A tryptophan on a loop is the most distinctive residue of this site on a DUF523 domain-containing protein from Methanosarcinales, here the target of a 93-residue minibinder. All structures and outcomes below were computed, and none was tested by experiment.

Target sequence: MNHMKEIHVISHCFLNPAARLKGLKPLPPLDLPGNIIQLPCPEATYSGLNRWEITREQLNFPNYRRFCRKIFQPTADILQMLYQAEYTITLLGVRGSPSCGVMNTSEGFEGGRLEKKDHVHIQGMGIFFEEIIQELESRDIEFNLYEK

Starting binder: NAEELEKKLFGLVDELKKAKPGSEEYEYLNYMIAMYLGQAIEDYYEIVVKVMKKFKDKGVKADAAEMLKKSNIINYVSPESKKKLLDLIEENQ

Here is the predicted structure of the unmutated complex.
């Protein structure tokens, strides 16, 4: 009731562990009151479910950025309508994700096999969230931004 | 950048030639090559051509190209790039 004018836009894998990179710890369950929009998973869609761990640097190419922008469009469209209806929009990313990180992303290794993890998390935003933010800003849509 | 991508891809193909088919190393290398080819197909087409030629010249199977062909990446490139990619794959198999 007290959250009826709030929309939480969350990374795909918060609600669908089947799309999460194999070998990672499960994300904590979310207990968010109100309305939720689940984003598509850019990495599972682009790279597949049996993908290897990959860094932000390895995804940072024009093709992947255009892909991320394209798969966000249906969500951006409805967020524009909800924003015009005075909903507050909050985006929730995944700490350390090369695509969905907000303050922390992965960088500085050559990519990895499932059992080999020598990557570094750095201060920075994942590619998908960068494209999401650019799109929302281009539409003059305001939002809050968090990660877990 | 284009130069860094080309260097990375050529290196991965060279490593693939040394890897035993069916091994975890072979699967990893094909996955990485497929990902980089997908990144390159529209913006760095000349690199894709060079890499596909390298597969043929080295007698190395282009399993990475089949991975890319089956991926969603091919659904998100222009019709022209898709045709060019599919033609390159057929010519170099």
């Amino acid at each position: 009731m007290n959250h009826m004018k709030e929309i939480h836009v969350i990374s795909h894998c918060f609600l669908n562990p089947a799309a999460r990179l194999k070998g990672l710890k499960p994300l904590p369950p979310l207990d968010l009151p109100g309305n939720i929009i689940q984003l598509p998973c850019p990495e599972a869609t682009y790279s597949g479910l049996n993908r290897w761990e990959i860094t932000r640097e390895q995804l940072n190419f024009p093709n992947y950025r255009r892909f991320c922008r394209k798969i966000f469009q249906p969500t951006a469209d409805i967020l524009q309508m909800l924003y015009q209806a005075e909903y507050t929009i909050t985006l929730l990313g995944v700490r350390g994700s090369p695509s969905c990180g907000v303050m922390n992303t992965s960088e500085g290794f050559e990519g990895g096999r499932l059992e080999k993890k020598d990557h570094v998390h750095i201060q920075g935003m994942g590619i998908f969230f960068e494209e999401i933010i650019q799109e929302l800003e281009s539409r003059d849509i305001e939002f809050n931004l968090y990660e877990k | 950048n284009a130069e860094e991508l080309e260097k990375k891809l050529f290196g991965l193909v060279d490593e693939l030639k040394k890897a035993k088919p069916g091994s975890e190393e072979y699967e990893y290398l094909n996955y990485m090559i497929a990902m980089y080819l997908g990144q390159a197909i529209e913006d760095y087409y000349e690199i894709v051509v060079k890499v596909m030629k390298k597969f043929k010249d080295k007698g190395v199977k282009a399993d990475a190209a089949e991975m890319l062909k089956k991926s969603n990446i091919i659904n998100y490139v222009s019709p022209e790039s898709k045709k060019k990619l599919l033609d390159l794959i057929e010519e170099n198999q």

The binder's second helix ran from that tryptophan, W52, past the target's S47, Y46 and F61. The following loop met the target's P62 and R66, and the fifth helix reached its T45, F67, K70 and I71. Each candidate was made from, and compared with, the best design so far, called the incumbent.

## Candidate 1: D43S

D43S was strongly disfavored by the calculation. The binder's loop aspartate had packed against the target's P62 and formed a salt bridge with R66, whereas serine kept no steady contact. New packing near the target's W52 and L114 apparently could not make up for the lost charge pair.

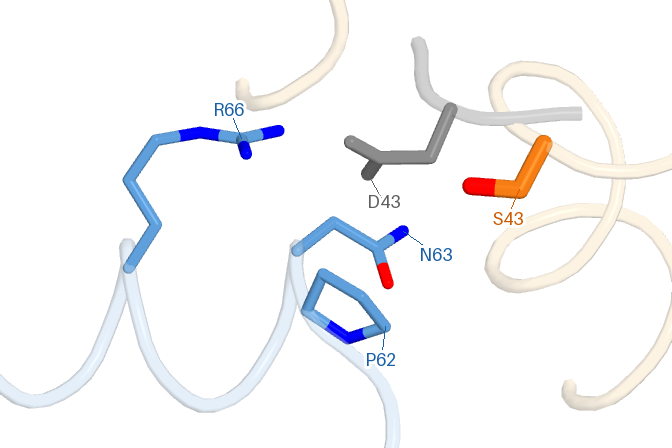
D43S beside the target's P62, N63 and R66, with the old side chain gray, the new one orange and target residues blue. In every panel, a dashed line is a polar contact in that particular model; the text goes by what most predictions agree on, which may be fewer bonds.

## Candidate 2: A34F

The calculation favored A34F, which became the incumbent. Alanine on the second helix had made no lasting contact, but phenylalanine reached the target's S47, probably filling unused space beside that small residue. The binder also gained backbone hydrogen bonds from G38 to the target's N63 and from Y76 to K70, while losing one between its Q39 and the target's Q58 backbone.

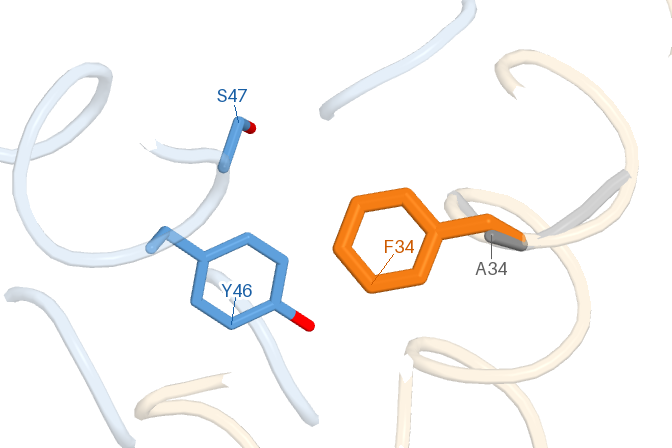
A34F with the target's Y46 and S47.

## Candidate 3: Y76R

Y76R, on the fifth helix, was heavily disfavored. Tyrosine had lain against the target's F67, K70 and I71; arginine kept the backbone hydrogen bond to K70 but packed only on F67. A flat ring presumably suited this largely nonpolar patch better than a flexible cation beside a lysine.

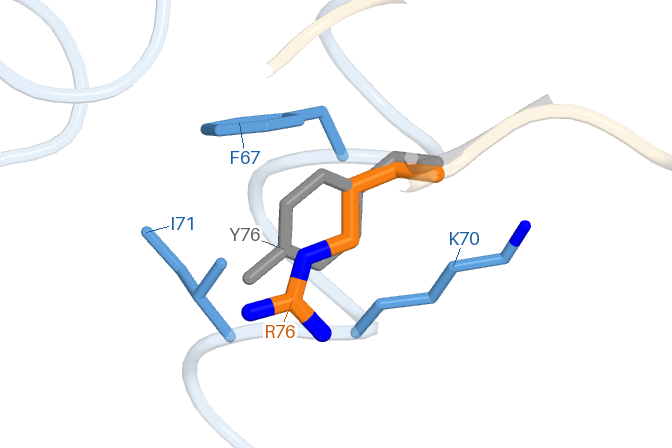
Y76R with the target's F67, K70 and I71.

## Candidate 4: E25D/Y28E/D43M

The calculation strongly disfavored E25D/Y28E/D43M. In the incumbent, E25 had touched the target's L114, Y28 had covered W52, G112 and L114, and D43 had paired with R66. The candidate could not be placed reliably on the target, so its contacts were unknown. Losing both a ring and a salt bridge was a plausible cause, though no edit could be singled out.

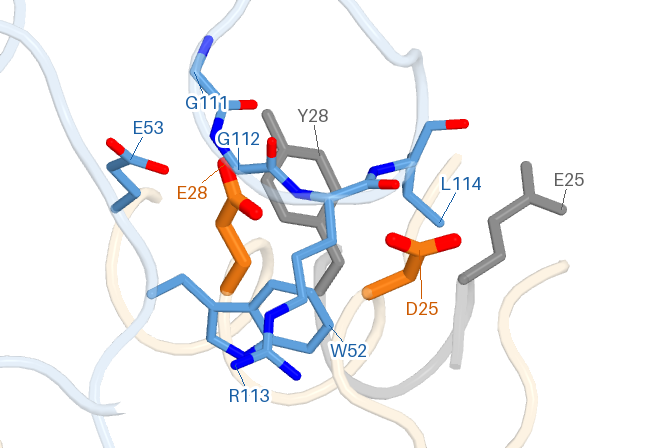
Y28E and E25D, laid onto the earlier design's pose, with the target's W52, E53 and G111 through L114.

## Candidate 5: L5N/Q39V/Y76S

L5N/Q39V/Y76S was disfavored by a wide margin. On the first helix, asparagine only grazed the target's F61, where leucine had packed. Valine at 39 still met the target's Y46 and F61, but could not make glutamine's hydrogen bonds to Y46 and the Y64 backbone. Serine at 76 retained only the target's F67. Any of these losses could have contributed.

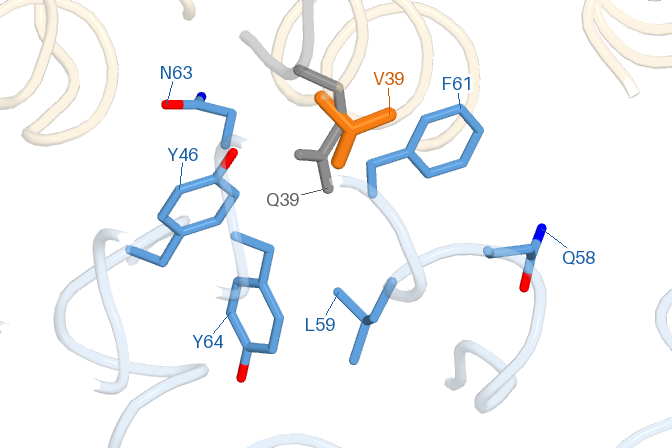
Q39V among the target's Y46, Q58, L59, F61, N63 and Y64.

## Candidate 6: L5Q/E27D/Y31R

The calculation disfavored L5Q/E27D/Y31R. Glutamine at 5 still packed on the target's F61, and aspartate at 27 gained a hydrogen bond to W52. Arginine at 31 kept W52 and hydrogen-bonded to the target's N50 backbone, but gave up tyrosine's packing on S47, R51 and I54. The binder's M35 moved from Y46 and S47 to I54 and Q58, and its Q39 traded a hydrogen bond to Y46 for one to the Q58 backbone. The new polar contacts seemed insufficient to offset these losses.

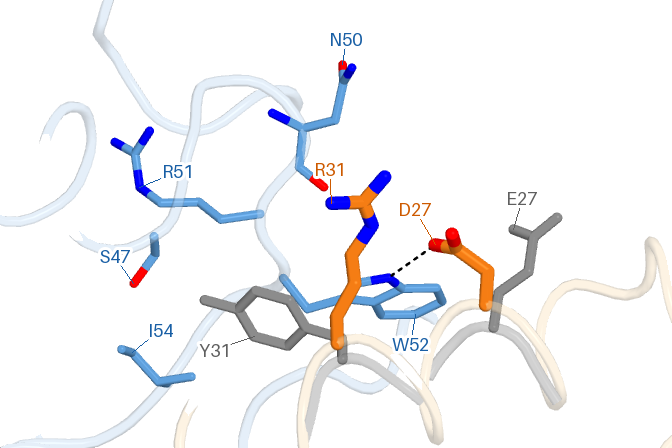
Y31R and E27D with the target's S47, N50, R51, W52 and I54.

## Candidate 7: M32F

M32F was neither favored nor disfavored. Methionine on the second helix had met the target's Q58, and phenylalanine added W52 and I54. The binder shifted, however, and its Y31 left the target's S47 and R51 while its Y28 left L114. Gains and losses appeared to cancel, and the incumbent stayed.

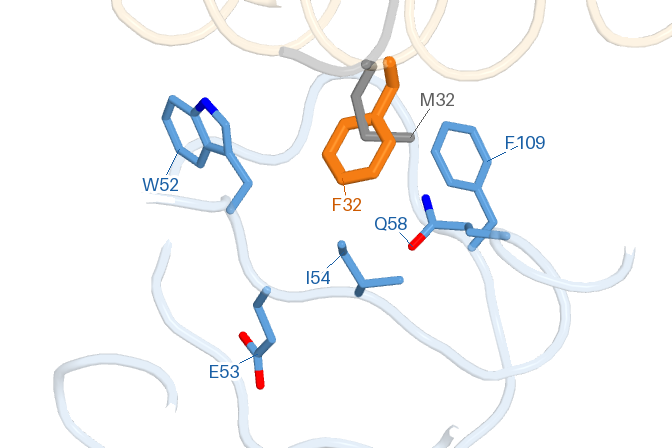
M32F with the target's W52, E53, I54, Q58 and F109.

## Candidate 8: N72D

N72D was disfavored by the calculation. The fifth-helix asparagine had packed on the target's T45 and hydrogen-bonded to its backbone; aspartate scarcely reached it. An amide can donate a hydrogen bond and a carboxylate cannot, which may explain the difference. The binder's Y31 and F34 also lost the target's S47, although its K8 gained a salt bridge to E110.

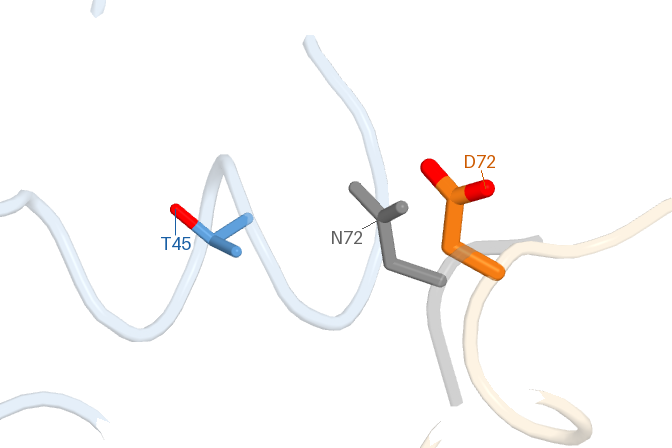
N72D beside the target's T45.

## Candidate 9: Y31F

Y31F was favored and replaced the incumbent. Phenylalanine packed on the same target residues as tyrosine, namely S47, R51, W52 and I54, so the contacts did not explain the gain. Possibly the hydroxyl had been shielded from water without finding a hydrogen-bond partner.

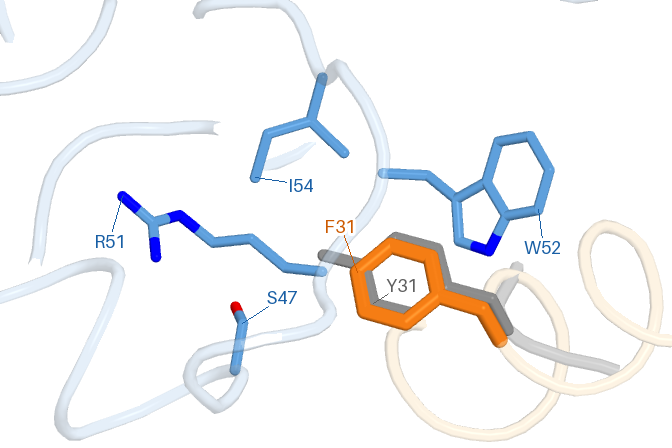
Y31F against the target's S47, R51, W52 and I54.

## Candidate 10: E27K

The calculation was indifferent to E27K, and it was not kept. Glutamate and lysine alike only brushed the target's W52, suggesting that charge mattered little at this edge of the second helix.

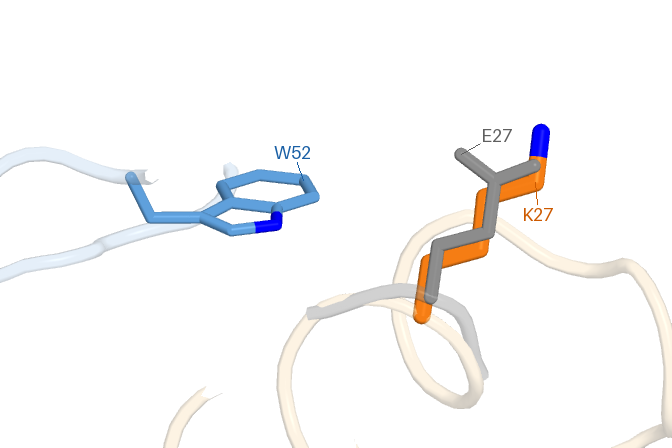
E27K near the target's W52.

## Candidate 11: K8E/M32F/Y36T

K8E/M32F/Y36T was sharply disfavored. Glutamate at 8 gained the target's G111, phenylalanine at 32 packed on Q58, and threonine at 36 still met F61. Yet the binder moved, separating its F34 from the target's S47 and breaking the hydrogen bonds from G38 to N63 and from Q39 to Y46. M32F alone had been neutral in an earlier incumbent, so the other edits or the combination were likelier causes.

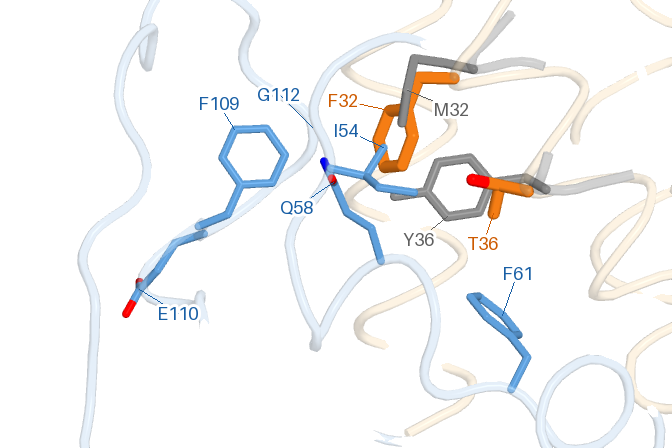
M32F and Y36T with the target's I54, Q58, F61, F109, E110 and G112.

## Candidate 12: K8I

K8I left the calculation essentially unmoved and was set aside. Neither lysine nor isoleucine at this first-helix position held a steady contact, so the added hydrophobicity apparently had no target surface to cover.

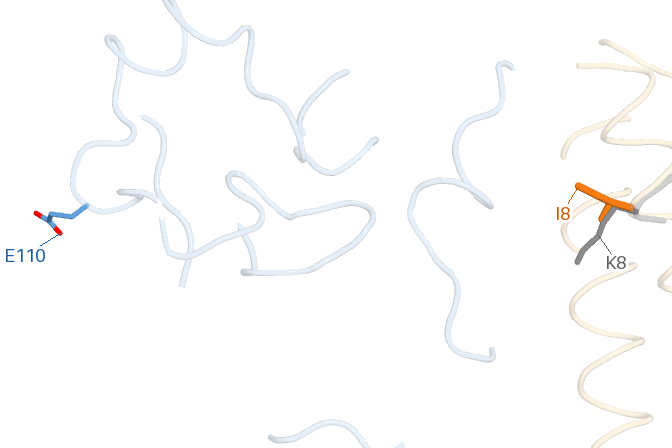
K8I near the target's E110.

## Candidate 13: Y28H/Q39H/E42L

The calculation favored Y28H/Q39H/E42L, and all three edits were carried forward. Histidine at 28 kept the target's W52 but lost L114. Histidine at 39 preserved glutamine's hydrogen bond to the target's Y46 and its packing on Y46 and F61. It added packing on L59 and a backbone hydrogen bond to Y46, and bonded to the backbone of Q58 instead of Y64. Leucine at 42 only skimmed the target's N63 and R66, where glutamate had packed on R66. A ring able to both pack and hydrogen-bond plausibly suited position 39, but that edit was never tried alone.

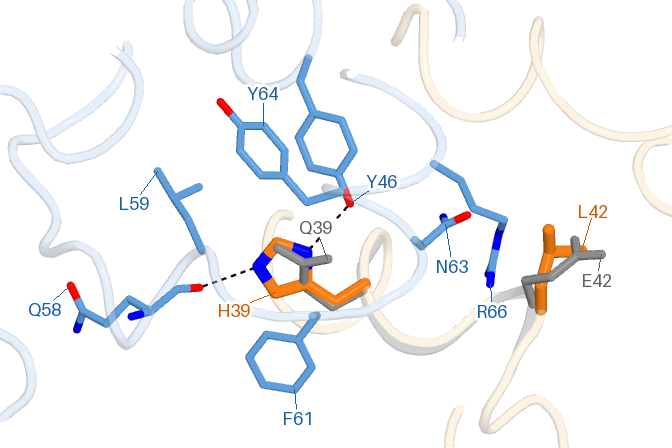
Q39H and E42L with the target's Y46, Q58, L59, F61, N63, Y64 and R66.

## Candidate 14: E25Q

E25Q was neutral in the calculation, so the incumbent remained. The second-helix glutamate had packed on the target's R113 and formed a salt bridge with it, and glutamine did neither. This peripheral charge pair seemed to contribute little.

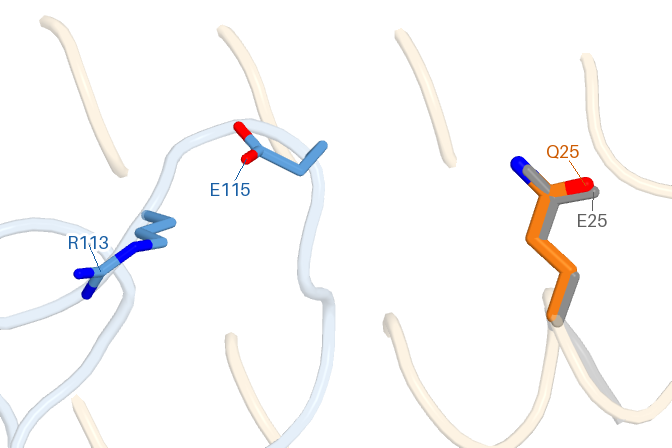
E25Q near the target's R113 and E115.

## Candidate 15: E25A/E27D/G38S

The calculation had no clear preference regarding E25A/E27D/G38S, which was not adopted. Alanine at 25 lost the target's R113, and aspartate at 27 remained at the fringe of W52. Serine at 38 kept glycine's backbone hydrogen bonds to the target's Y46 and N63 and added packing on Y46, without evident benefit in this combination.

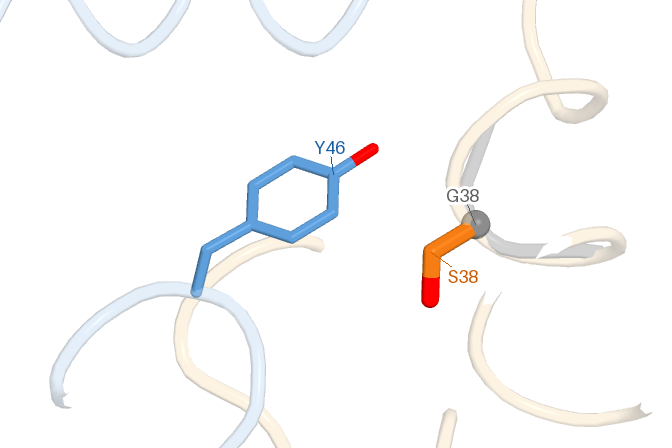
G38S beside the target's Y46.

## What the predictions favor

The best design was candidate 13, carrying Y28H/Y31F/A34F/Q39H/E42L. It was strongly favored over the start, and its interface was predicted with confidence.

Final binder: NAEELEKKLFGLVDELKKAKPGSEEYEHLNFMIFMYLGHAILDYYEIVVKVMKKFKDKGVKADAAEMLKKSNIINYVSPESKKKLLDLIEENQ

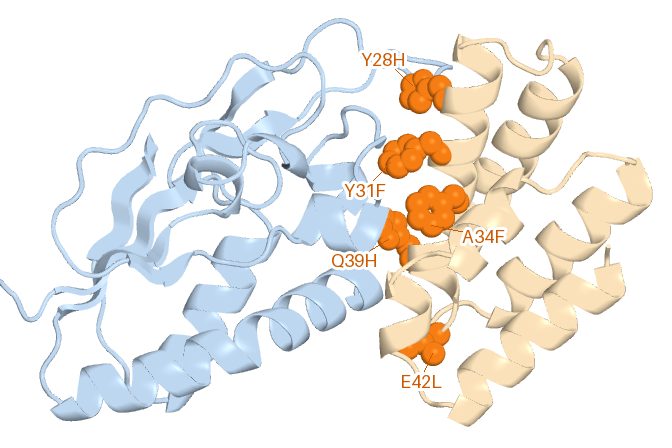
The final complex, with the target pale blue, the binder pale orange and side chains differing from the start as orange spheres.

The predictions favored aromatic rings along the binder's second helix: phenylalanine at 31 against the target's S47, R51, W52 and I54, and at 34 against S47. The best design also placed histidine at 28 on the target's W52, and histidine at 39 among Y46, L59 and F61, with L5 and Y36 further covering F61. Beyond that helix, the predictions favored aspartate at 43 for the target's R66, an amide at 72 for the T45 backbone, and tyrosine at 76 for F67, K70 and I71.

The edits to avoid were those that removed the charge at 43, made 72 acidic or put arginine at 76. Combinations that stripped the ring from 28, 31, 36 or 76 were also disfavored, while single edits at binder positions 8, 25, 27 and 32 made little predicted difference.